Editing a nanobody against a Xenorhabdus plasmid stabilization protein

Target, a plasmid stabilization protein from Xenorhabdus (possibly one domain of it): MPDILIKYTETFRHSLREITSFLRAKELEPLPIIHKALDEFEHKVKFSPTCCQISPELAKLGVTSYRECNTHNGYRMIYSIDSYESSDVVIAHVILHQRQDIQALLFDRVITY

Starting nanobody, numbered sequentially along the chain: QVQLQESGGGLVQAGGSLRLSCAAAGRIPSSGTMGWFRQAPGKEREFVGTMFWLIGDTYYADSVKGRFIISRDNAKNTVYLQMNSLKPEDTAVYYCAANPLYPGEVLSSTYWGQGTQVTVSS

Predicted starting complex, target first:
């Protein structure tokens, strides 16, 4: 049984709602798309929390504590790992489409969240 | 993992309303759903509606859209089905379901409640 717990922040929930609103505006059903992305993310990080790369955009800013899962259907999930005794907790902070500017998104969340 | 308990079924006249409750004991994964299926006599179990637990978005079968409303109480880990403008064809056993993967799909990993009877008289 994996020892990996996954938690989703309010920032993640907000970013997810923005994506679902965008998909509905394009007349796409959000839930199958989002579930596919979340399912891939959860399987990857439960298999190995460190299997996804350190976020390249945040690394350019000197921040190496965040990793980025890129799903096959084009979503990027920014997460961190909180090591706790005999288990890890994966904390998912943001989901965004592959072409979204992560710096602008994180700055907006910090100021308005 | 998840134990589900429905309540609120009963007899109601056509045009009336009824509210079902489903309390969950145990953990529903954030990427999962809670929702409702129903089974009328002699028919297969059919999807009614579901809520994506992480953000609370809801999805409904066309036959109930606009008449049924799913809501939740996160503190009580409970989902509700408000059924309005009821019709005789809504008569069925209503099952609460929790699905850790995809909304509206019945998988081997789907958790079910015991069911509650809803009867709509003409």
């Amino acid at each position: 049984m994996p020892d990996i717990l996954i938690k989703y922040t309010e920032t993640f929930r907000h970013s997810l709602r923005e994506i679902t609103s965008f998909l509905r505006a394009k007349e796409l059903e959000p839930l199958p798309i989002i579930h596919k992305a979340l399912d891939e993310f959860e399987h990857k990080v439960k298999f190995s929390p460190t299997c996804c790369q350190i976020s390249p955009e945040l690394a350019k800013l000197g921040v190496t504590s965040y990793r980025e899962c890129n799903t096959h259907n084009g979503y990027r999930m920014i997460y961190s790992i909180d090591s706790y005794e005999s288990s890890d907790v994966v904390i998912a902070h943001v989901i965004l489409h592959q072409r979204q500017d992560i710096q602008a998104l994180l700055f907006d969340r910090v100021i308005t969240y | 993992q998840v134990q589900l308990q429905e309540s609120g079924g009963g007899l109601v006249q056509a045009g009336g309303s009824l509210r079902l409750s489903c309390a969950a004991a145990g953990r529903i994964p954030s990427s999962g759903t809670m929702g409702w299926f129903r089974q009328a006599p002699g028919k297969e179990r059919e999807f009614v509606g579901t809520m994506f637990w992480l953000i609370g978005d809801t999805y409904y079968a066309d036959s109930v859209k606009g008449r049924f409303i799913i809501s939740r109480d996160n503190a009580k880990n409970t989902v509700y089905l408000q059924m309005n403008s009821l019709k005789p064809e809504d008569t069925a056993v209503y099952y609460c379901a929790a699905n850790p993967l995809y909304p509206g799909e019945v998988l081997s990993s789907t958790y079910w409640g015991q069911g509650t009877q809803v009867t709509v008289s003409s």

All structures and outcomes here are computed predictions of the binding interface, not measurements.

1. The Phe52→Thr and Tyr102→Asn candidate should bind less tightly than the starting design, which remained the working design. Phe52 in CDR2 had rested against the target's Leu16, Leu31, Ile34, His35 and Leu38, and Tyr102 in CDR3 against its His35. No reliable pose emerged, but small polar side chains probably covered this largely hydrophobic surface poorly.

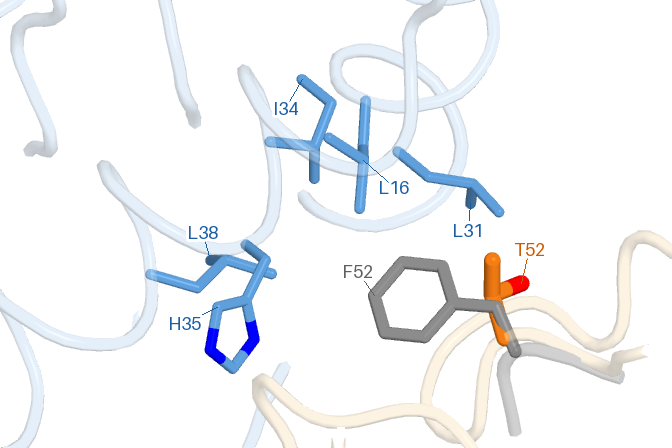
Phe52→Thr by target Leu16, Leu31, Ile34, His35 and Leu38, with the old side chain gray, the new one orange and target residues blue. Here and below, any dashes link polar atoms that lie close in one sampled model; a bond that most other predictions lack is treated as absent in the text.

2. Introducing Leu54→Phe and Leu101→Gln sharply decreased predicted affinity, and both were dropped. Leu54 in CDR2 had nestled among the target's Tyr8, Phe12, Arg13 and Leu16, with a backbone hydrogen bond to Arg13, while Leu101 in CDR3 only grazed target His35. The candidate could not be placed with confidence. I suspect position 54, where a rigid ring may not have fitted.

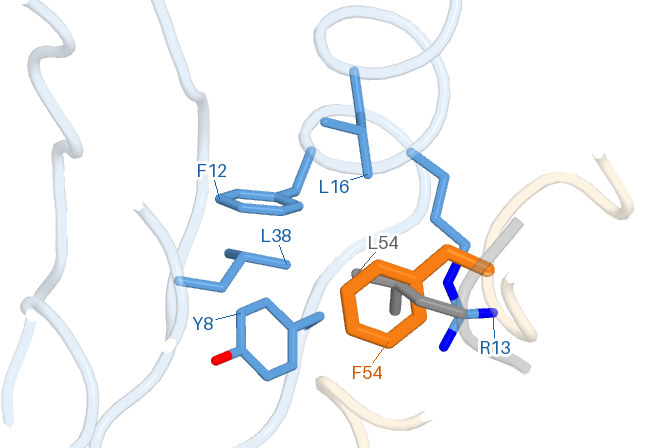
Leu54→Phe by target Tyr8, Phe12, Arg13 and Leu16.

3. It seems that Tyr59→Phe and Pro103→Lys together were inconsequential for predicted binding, so the working design stood. Without its hydroxyl, CDR2 residue 59 lost a hydrogen bond to target Arg24, though it lay against Arg24 and Leu31. In CDR3, Lys103 traded proline's contact with target Leu31 for a salt bridge to Glu29. The binder's Ile55 also lost a backbone hydrogen bond to target Arg17. Gains and losses may have cancelled.

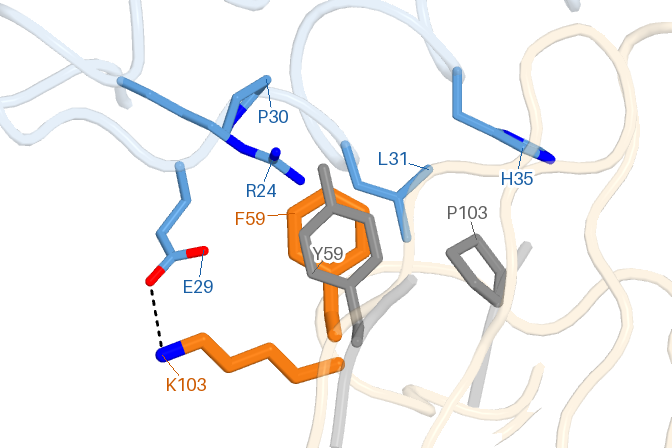
Tyr59→Phe and Pro103→Lys by target Arg24, Glu29 and Leu31.

4. The Tyr59→Met and Tyr102→Phe candidate should bind more tightly, and it became the working design. Met59 left the target's Arg24 and Leu31 for Glu29 and Pro32, while Phe102 kept target His35 and added Leu31 and Pro32. The binder's Asp57 reached target Leu31 and the Thr58 backbone bonded to Arg24, although Ile55 lost its backbone bond to Arg17. Less polar side chains plausibly suited the Leu31 and Pro32 surface, but neither edit was tested alone.

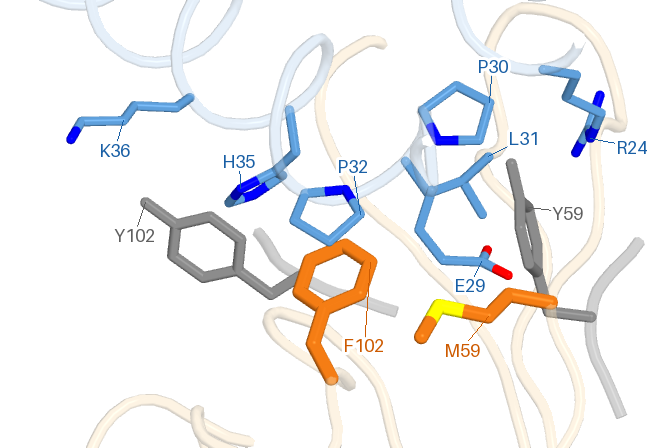
Tyr59→Met and Tyr102→Phe by target Arg24, Glu29, Leu31, Pro32 and His35.

5. Introducing Arg27→Trp and Asn99→Ser decreased predicted affinity, and neither was kept. Position 27 in CDR1 and position 99 in CDR3 made no lasting contact with the target before or after, so the contacts did not explain the loss.

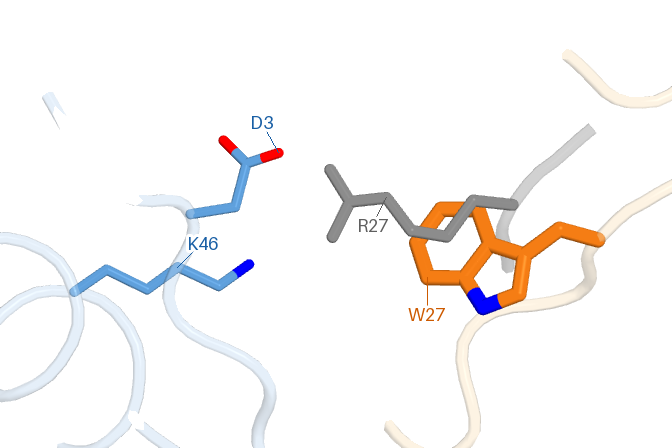
Arg27→Trp with target Asp3 and Lys46.

6. It seems that Phe52→Lys and Ile55→Tyr were highly unfavorable to predicted binding, and both were discarded. Phe52 had covered the target's Leu31, Ile34, His35 and Leu38, and Ile55 in CDR2 had lain along its Arg13, Leu16 and Arg17. With no trustworthy pose, I can only infer the cause: a charge on a hydrophobic patch, a ring too bulky for isoleucine's place, or both.

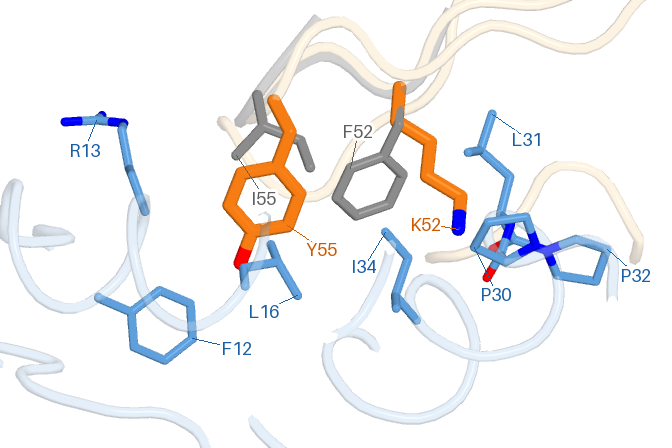
Phe52→Lys and Ile55→Tyr laid onto the working design's pose, by target Arg13, Leu16, Leu31 and Ile34.

7. The Met59→Tyr and Asn99→Leu candidate should bind less tightly, so the working design was retained. The restored Tyr59 touched target Leu31 in place of Glu29 and Pro32, and Leu99 stayed clear of the target. The binder's Phe52 gained target Leu16 but lost His35, Asp57 lost Leu31, and Ile55 recovered its backbone bond to Arg17. This fitted a preference for Met59, although replacing Asn99 had also accompanied a loss in candidate 5.

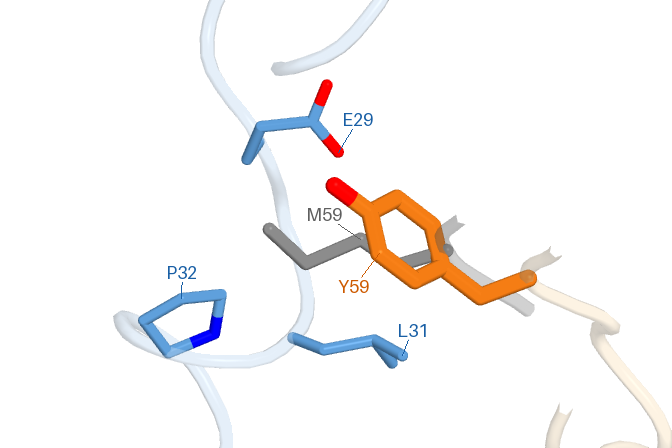
Met59→Tyr by target Glu29, Leu31 and Pro32.

8. Introducing Phe52→Tyr and Phe102→Leu lowered predicted affinity, and the pair was set aside. Tyr52 met the same target residues as phenylalanine had: Leu31, Ile34, His35 and Leu38. Leu102 held target Pro32 and His35 but no longer reached Leu31. The cost may have come from a hydroxyl in nonpolar surroundings, or from thinner coverage at 102.

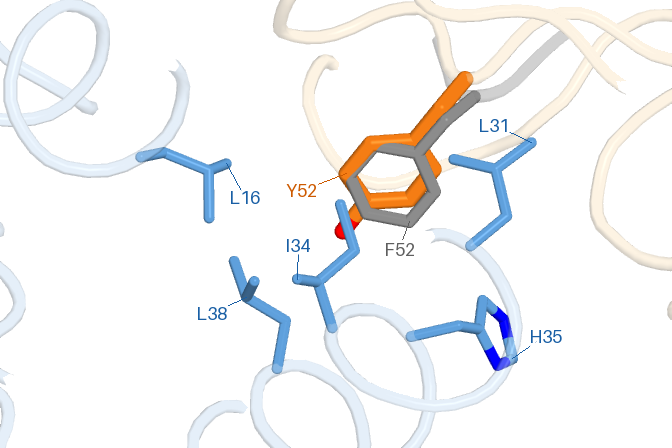
Phe52→Tyr by target Leu31, Ile34, His35 and Leu38.

9. It seems that Phe52→Asn and Phe102→Glu were unfavorable to predicted binding, and neither was carried forward. Asn52 retained only target Leu31. Glu102 gave up the target's Leu31, Pro32 and His35 for a salt bridge with Lys36, and the binder's Ser31 gained a backbone hydrogen bond to target Glu42. The new polar contacts apparently did not repay the lost hydrophobic packing.

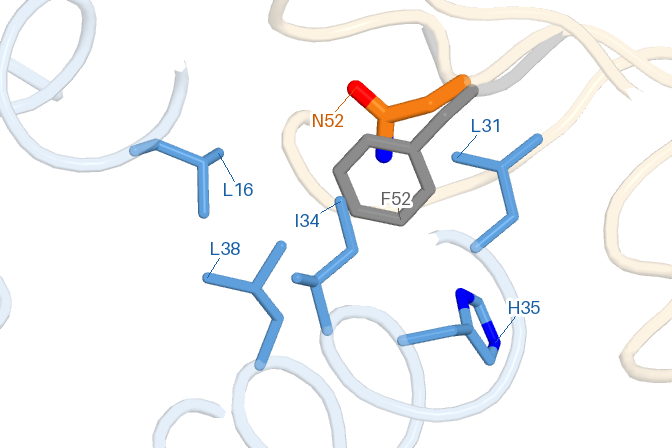
Phe52→Asn by target Leu31, Ile34, His35 and Leu38.

10. The Ile55→Trp and Met59→Asn candidate should bind far less tightly, and the working design stayed as it was. Ile55 had fitted against the target's Arg13, Leu16 and Arg17, and Met59 against its Glu29 and Pro32. No dependable pose was found. Tryptophan may have crowded the helical surface, while short, polar asparagine may have lacked methionine's reach.

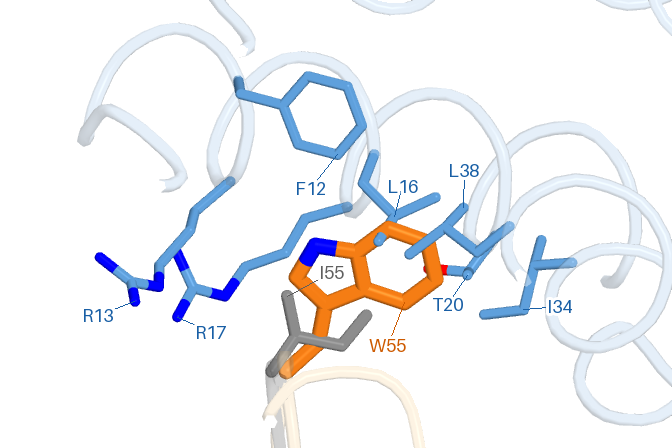
Ile55→Trp laid onto the working design's pose, by target Arg13, Leu16 and Arg17.

11. Introducing Arg27→Tyr and Leu54→Lys greatly decreased predicted affinity, and both were rejected. Arg27 had no stable target contact, whereas Leu54 had sat among the target's Tyr8, Phe12, Arg13 and Leu16. The pose became uncertain. A positive charge in that mostly nonpolar site, beside Arg13, was the likelier problem, although the earlier candidate altered at 27 had also fared worse.

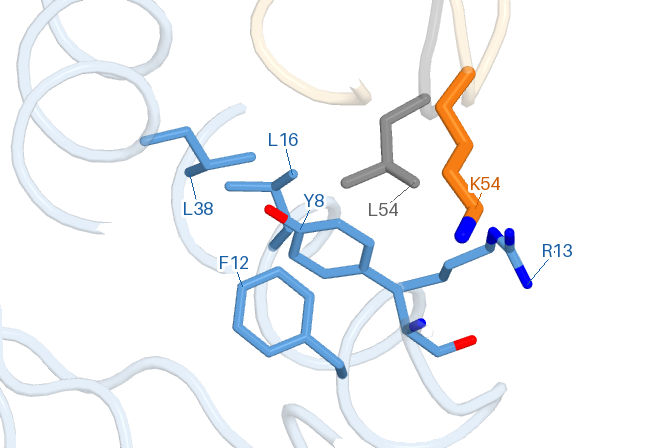
Leu54→Lys laid onto the working design's pose, by target Tyr8, Phe12, Arg13 and Leu16.

12. It seems that Leu54→Tyr and Ile55→Trp were very unfavorable to predicted binding, so leucine and isoleucine stayed. These neighbors had shared the target's Arg13 and Leu16, with Leu54 also reaching Tyr8 and Phe12, and Ile55 reaching Arg17. The model could not settle on a pose. As in candidates 2, 6 and 10, aromatic rings were probably too large here.

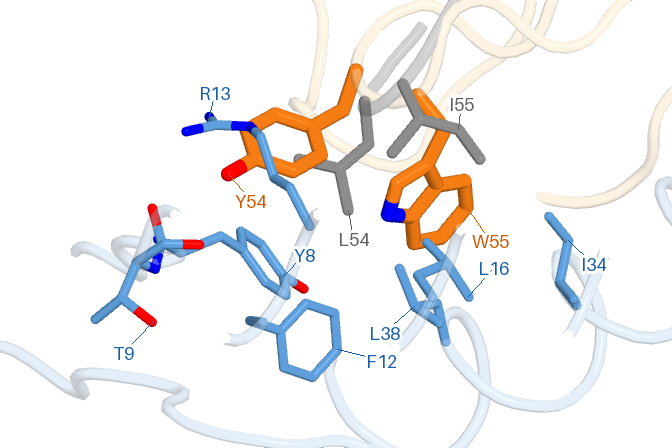
Leu54→Tyr and Ile55→Trp laid onto the working design's pose, by target Tyr8, Phe12, Arg13 and Leu16.

13. The Asp57→Thr and Pro100→His candidate should bind about as well as the working design, which was kept. Thr57 in CDR2 still touched target Leu31 but lost aspartate's salt bridge to Arg24. Position 100 in CDR3 had no persistent target contact either way. The bridge was perhaps worth little, as is common when water competes for the charges.

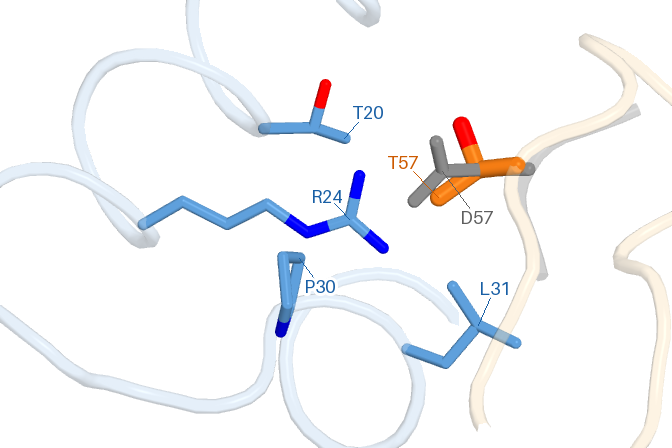
Asp57→Thr by target Arg24 and Leu31.

14. Introducing Phe52→Asp and Leu54→Pro cut predicted affinity severely, and both were dropped. No credible pose remained to replace Phe52's packing around target Leu31 and Leu38, or Leu54's around Phe12 and Leu16. Aspartate would be costly to bury, and proline could have bent CDR2 and disturbed the backbone bond to target Arg13.

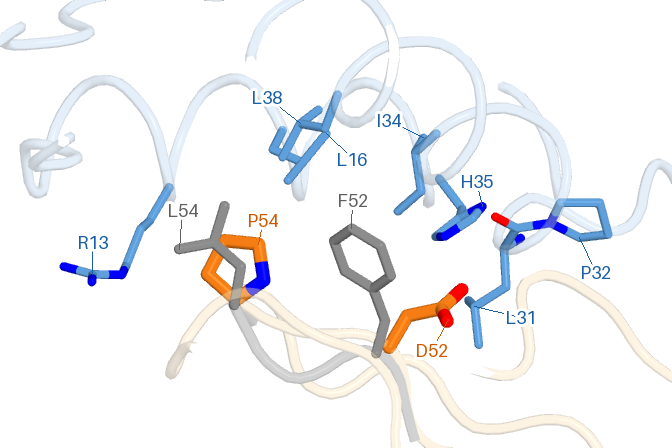
Phe52→Asp and Leu54→Pro laid onto the working design's pose, by target Arg13, Leu16, Leu31, Ile34 and Leu38.

15. It seems that Arg27→Leu and Ser31→Asp were strongly unfavorable to predicted binding, and neither was adopted. Arg27 had stayed off the target, but Ser31 in CDR1 had touched target Leu38 and hydrogen-bonded to Glu42 and, through backbone, to His35. The candidate's placement was unreliable. Repulsion between the new aspartate and Glu42 was a plausible cause, though losing Arg27 may have contributed.

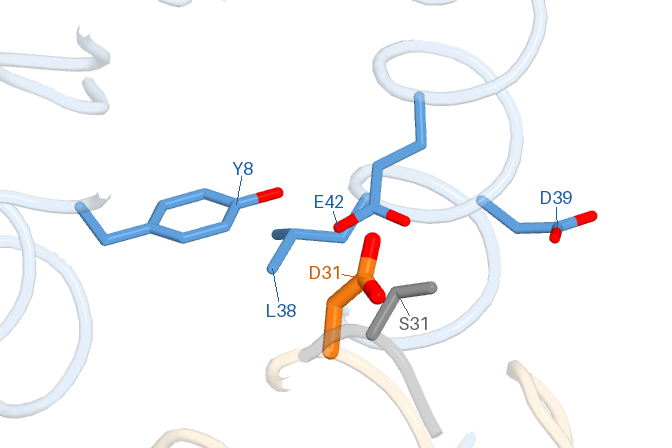
Ser31→Asp laid onto the working design's pose, by target Leu38, Asp39 and Glu42.

16. The Ser30→Asp and Phe52→Leu candidate should bind more tightly, and it became the working design. Asp30 in CDR1 kept serine's contact with target Tyr8 and added a salt bridge to Arg13. Leu52 held the target's Leu31 and Leu38 while releasing Ile34 and His35. Unlike the earlier replacements at 52, leucine was wholly nonpolar, which may have made it acceptable. Whether it helped or was carried by Asp30 remained unresolved.

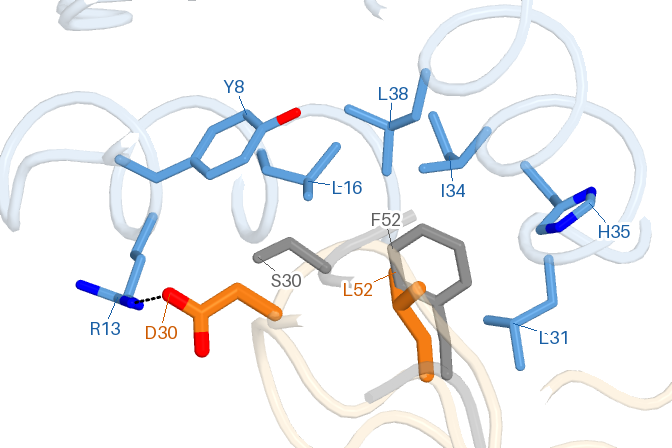
Ser30→Asp and Phe52→Leu by target Tyr8, Arg13, Leu31 and Leu38.

17. Introducing Thr33→His and Gly56→Asp increased predicted affinity, and both entered the working design. Thr33 in CDR1 had only brushed target His35, and His33 brushed Leu31 as well. Position 56 in CDR2 made no consistent target contact before or after, and the binder's Leu52 lost target Leu38. These contacts did not account for the gain, though extra negative charge may have suited an arginine-rich target surface.

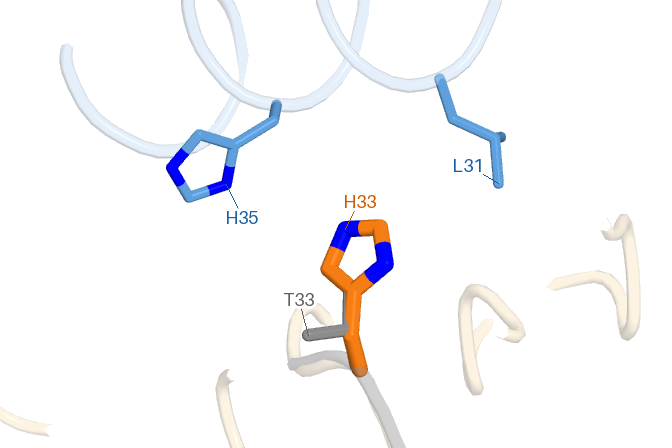
Thr33→His by target Leu31 and His35.

Candidate 17 was the best overall, with a confidently modelled interface and far better predicted binding than the start. It carried Ser30→Asp, Thr33→His, Phe52→Leu, Gly56→Asp, Tyr59→Met and Tyr102→Phe.

Final sequence: QVQLQESGGGLVQAGGSLRLSCAAAGRIPDSGHMGWFRQAPGKEREFVGTMLWLIDDTMYADSVKGRFIISRDNAKNTVYLQMNSLKPEDTAVYYCAANPLFPGEVLSSTYWGQGTQVTVSS

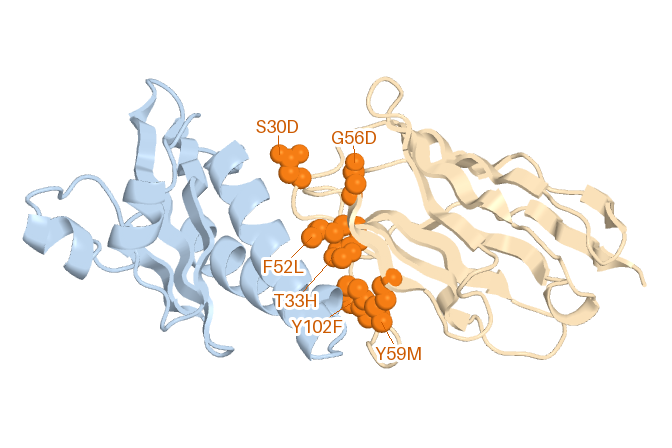
The final complex, with the target pale blue, the binder pale orange and side chains that differ from the start as orange spheres.

Since every edit came in a pair, preferences at single positions are inferences. The predictions favor a hydrophobic core of medium-sized aliphatic side chains: binder Leu54 among the target's Tyr8, Phe12, Arg13 and Leu16, and Ile55 along Arg13, Leu16 and Arg17. Around the target's Leu31, Pro32 and His35, they favor nonpolar coverage from leucine or phenylalanine at 52, methionine at 59 and phenylalanine at 102.

Around that core, they favor polar groups matched to the target: binder Asp30 facing Arg13, and a neutral Ser31 bonding to Glu42. The final model also paired binder Asp57 and the Thr58 backbone with target Arg24, and framework Lys65 with Glu29, though the Asp57 bridge looked dispensable. His33 and Asp56 are worth keeping together, even without a clear explanation.

The predictions argue against aromatics at 54 or 55, lysine or proline at 54, polar or charged side chains at 52, an acid at 31, and trading the packing at 102 for a salt bridge. Binder Arg27 and Asn99 also deserve caution: neither held a steady target contact, yet every candidate that changed one was predicted to bind worse.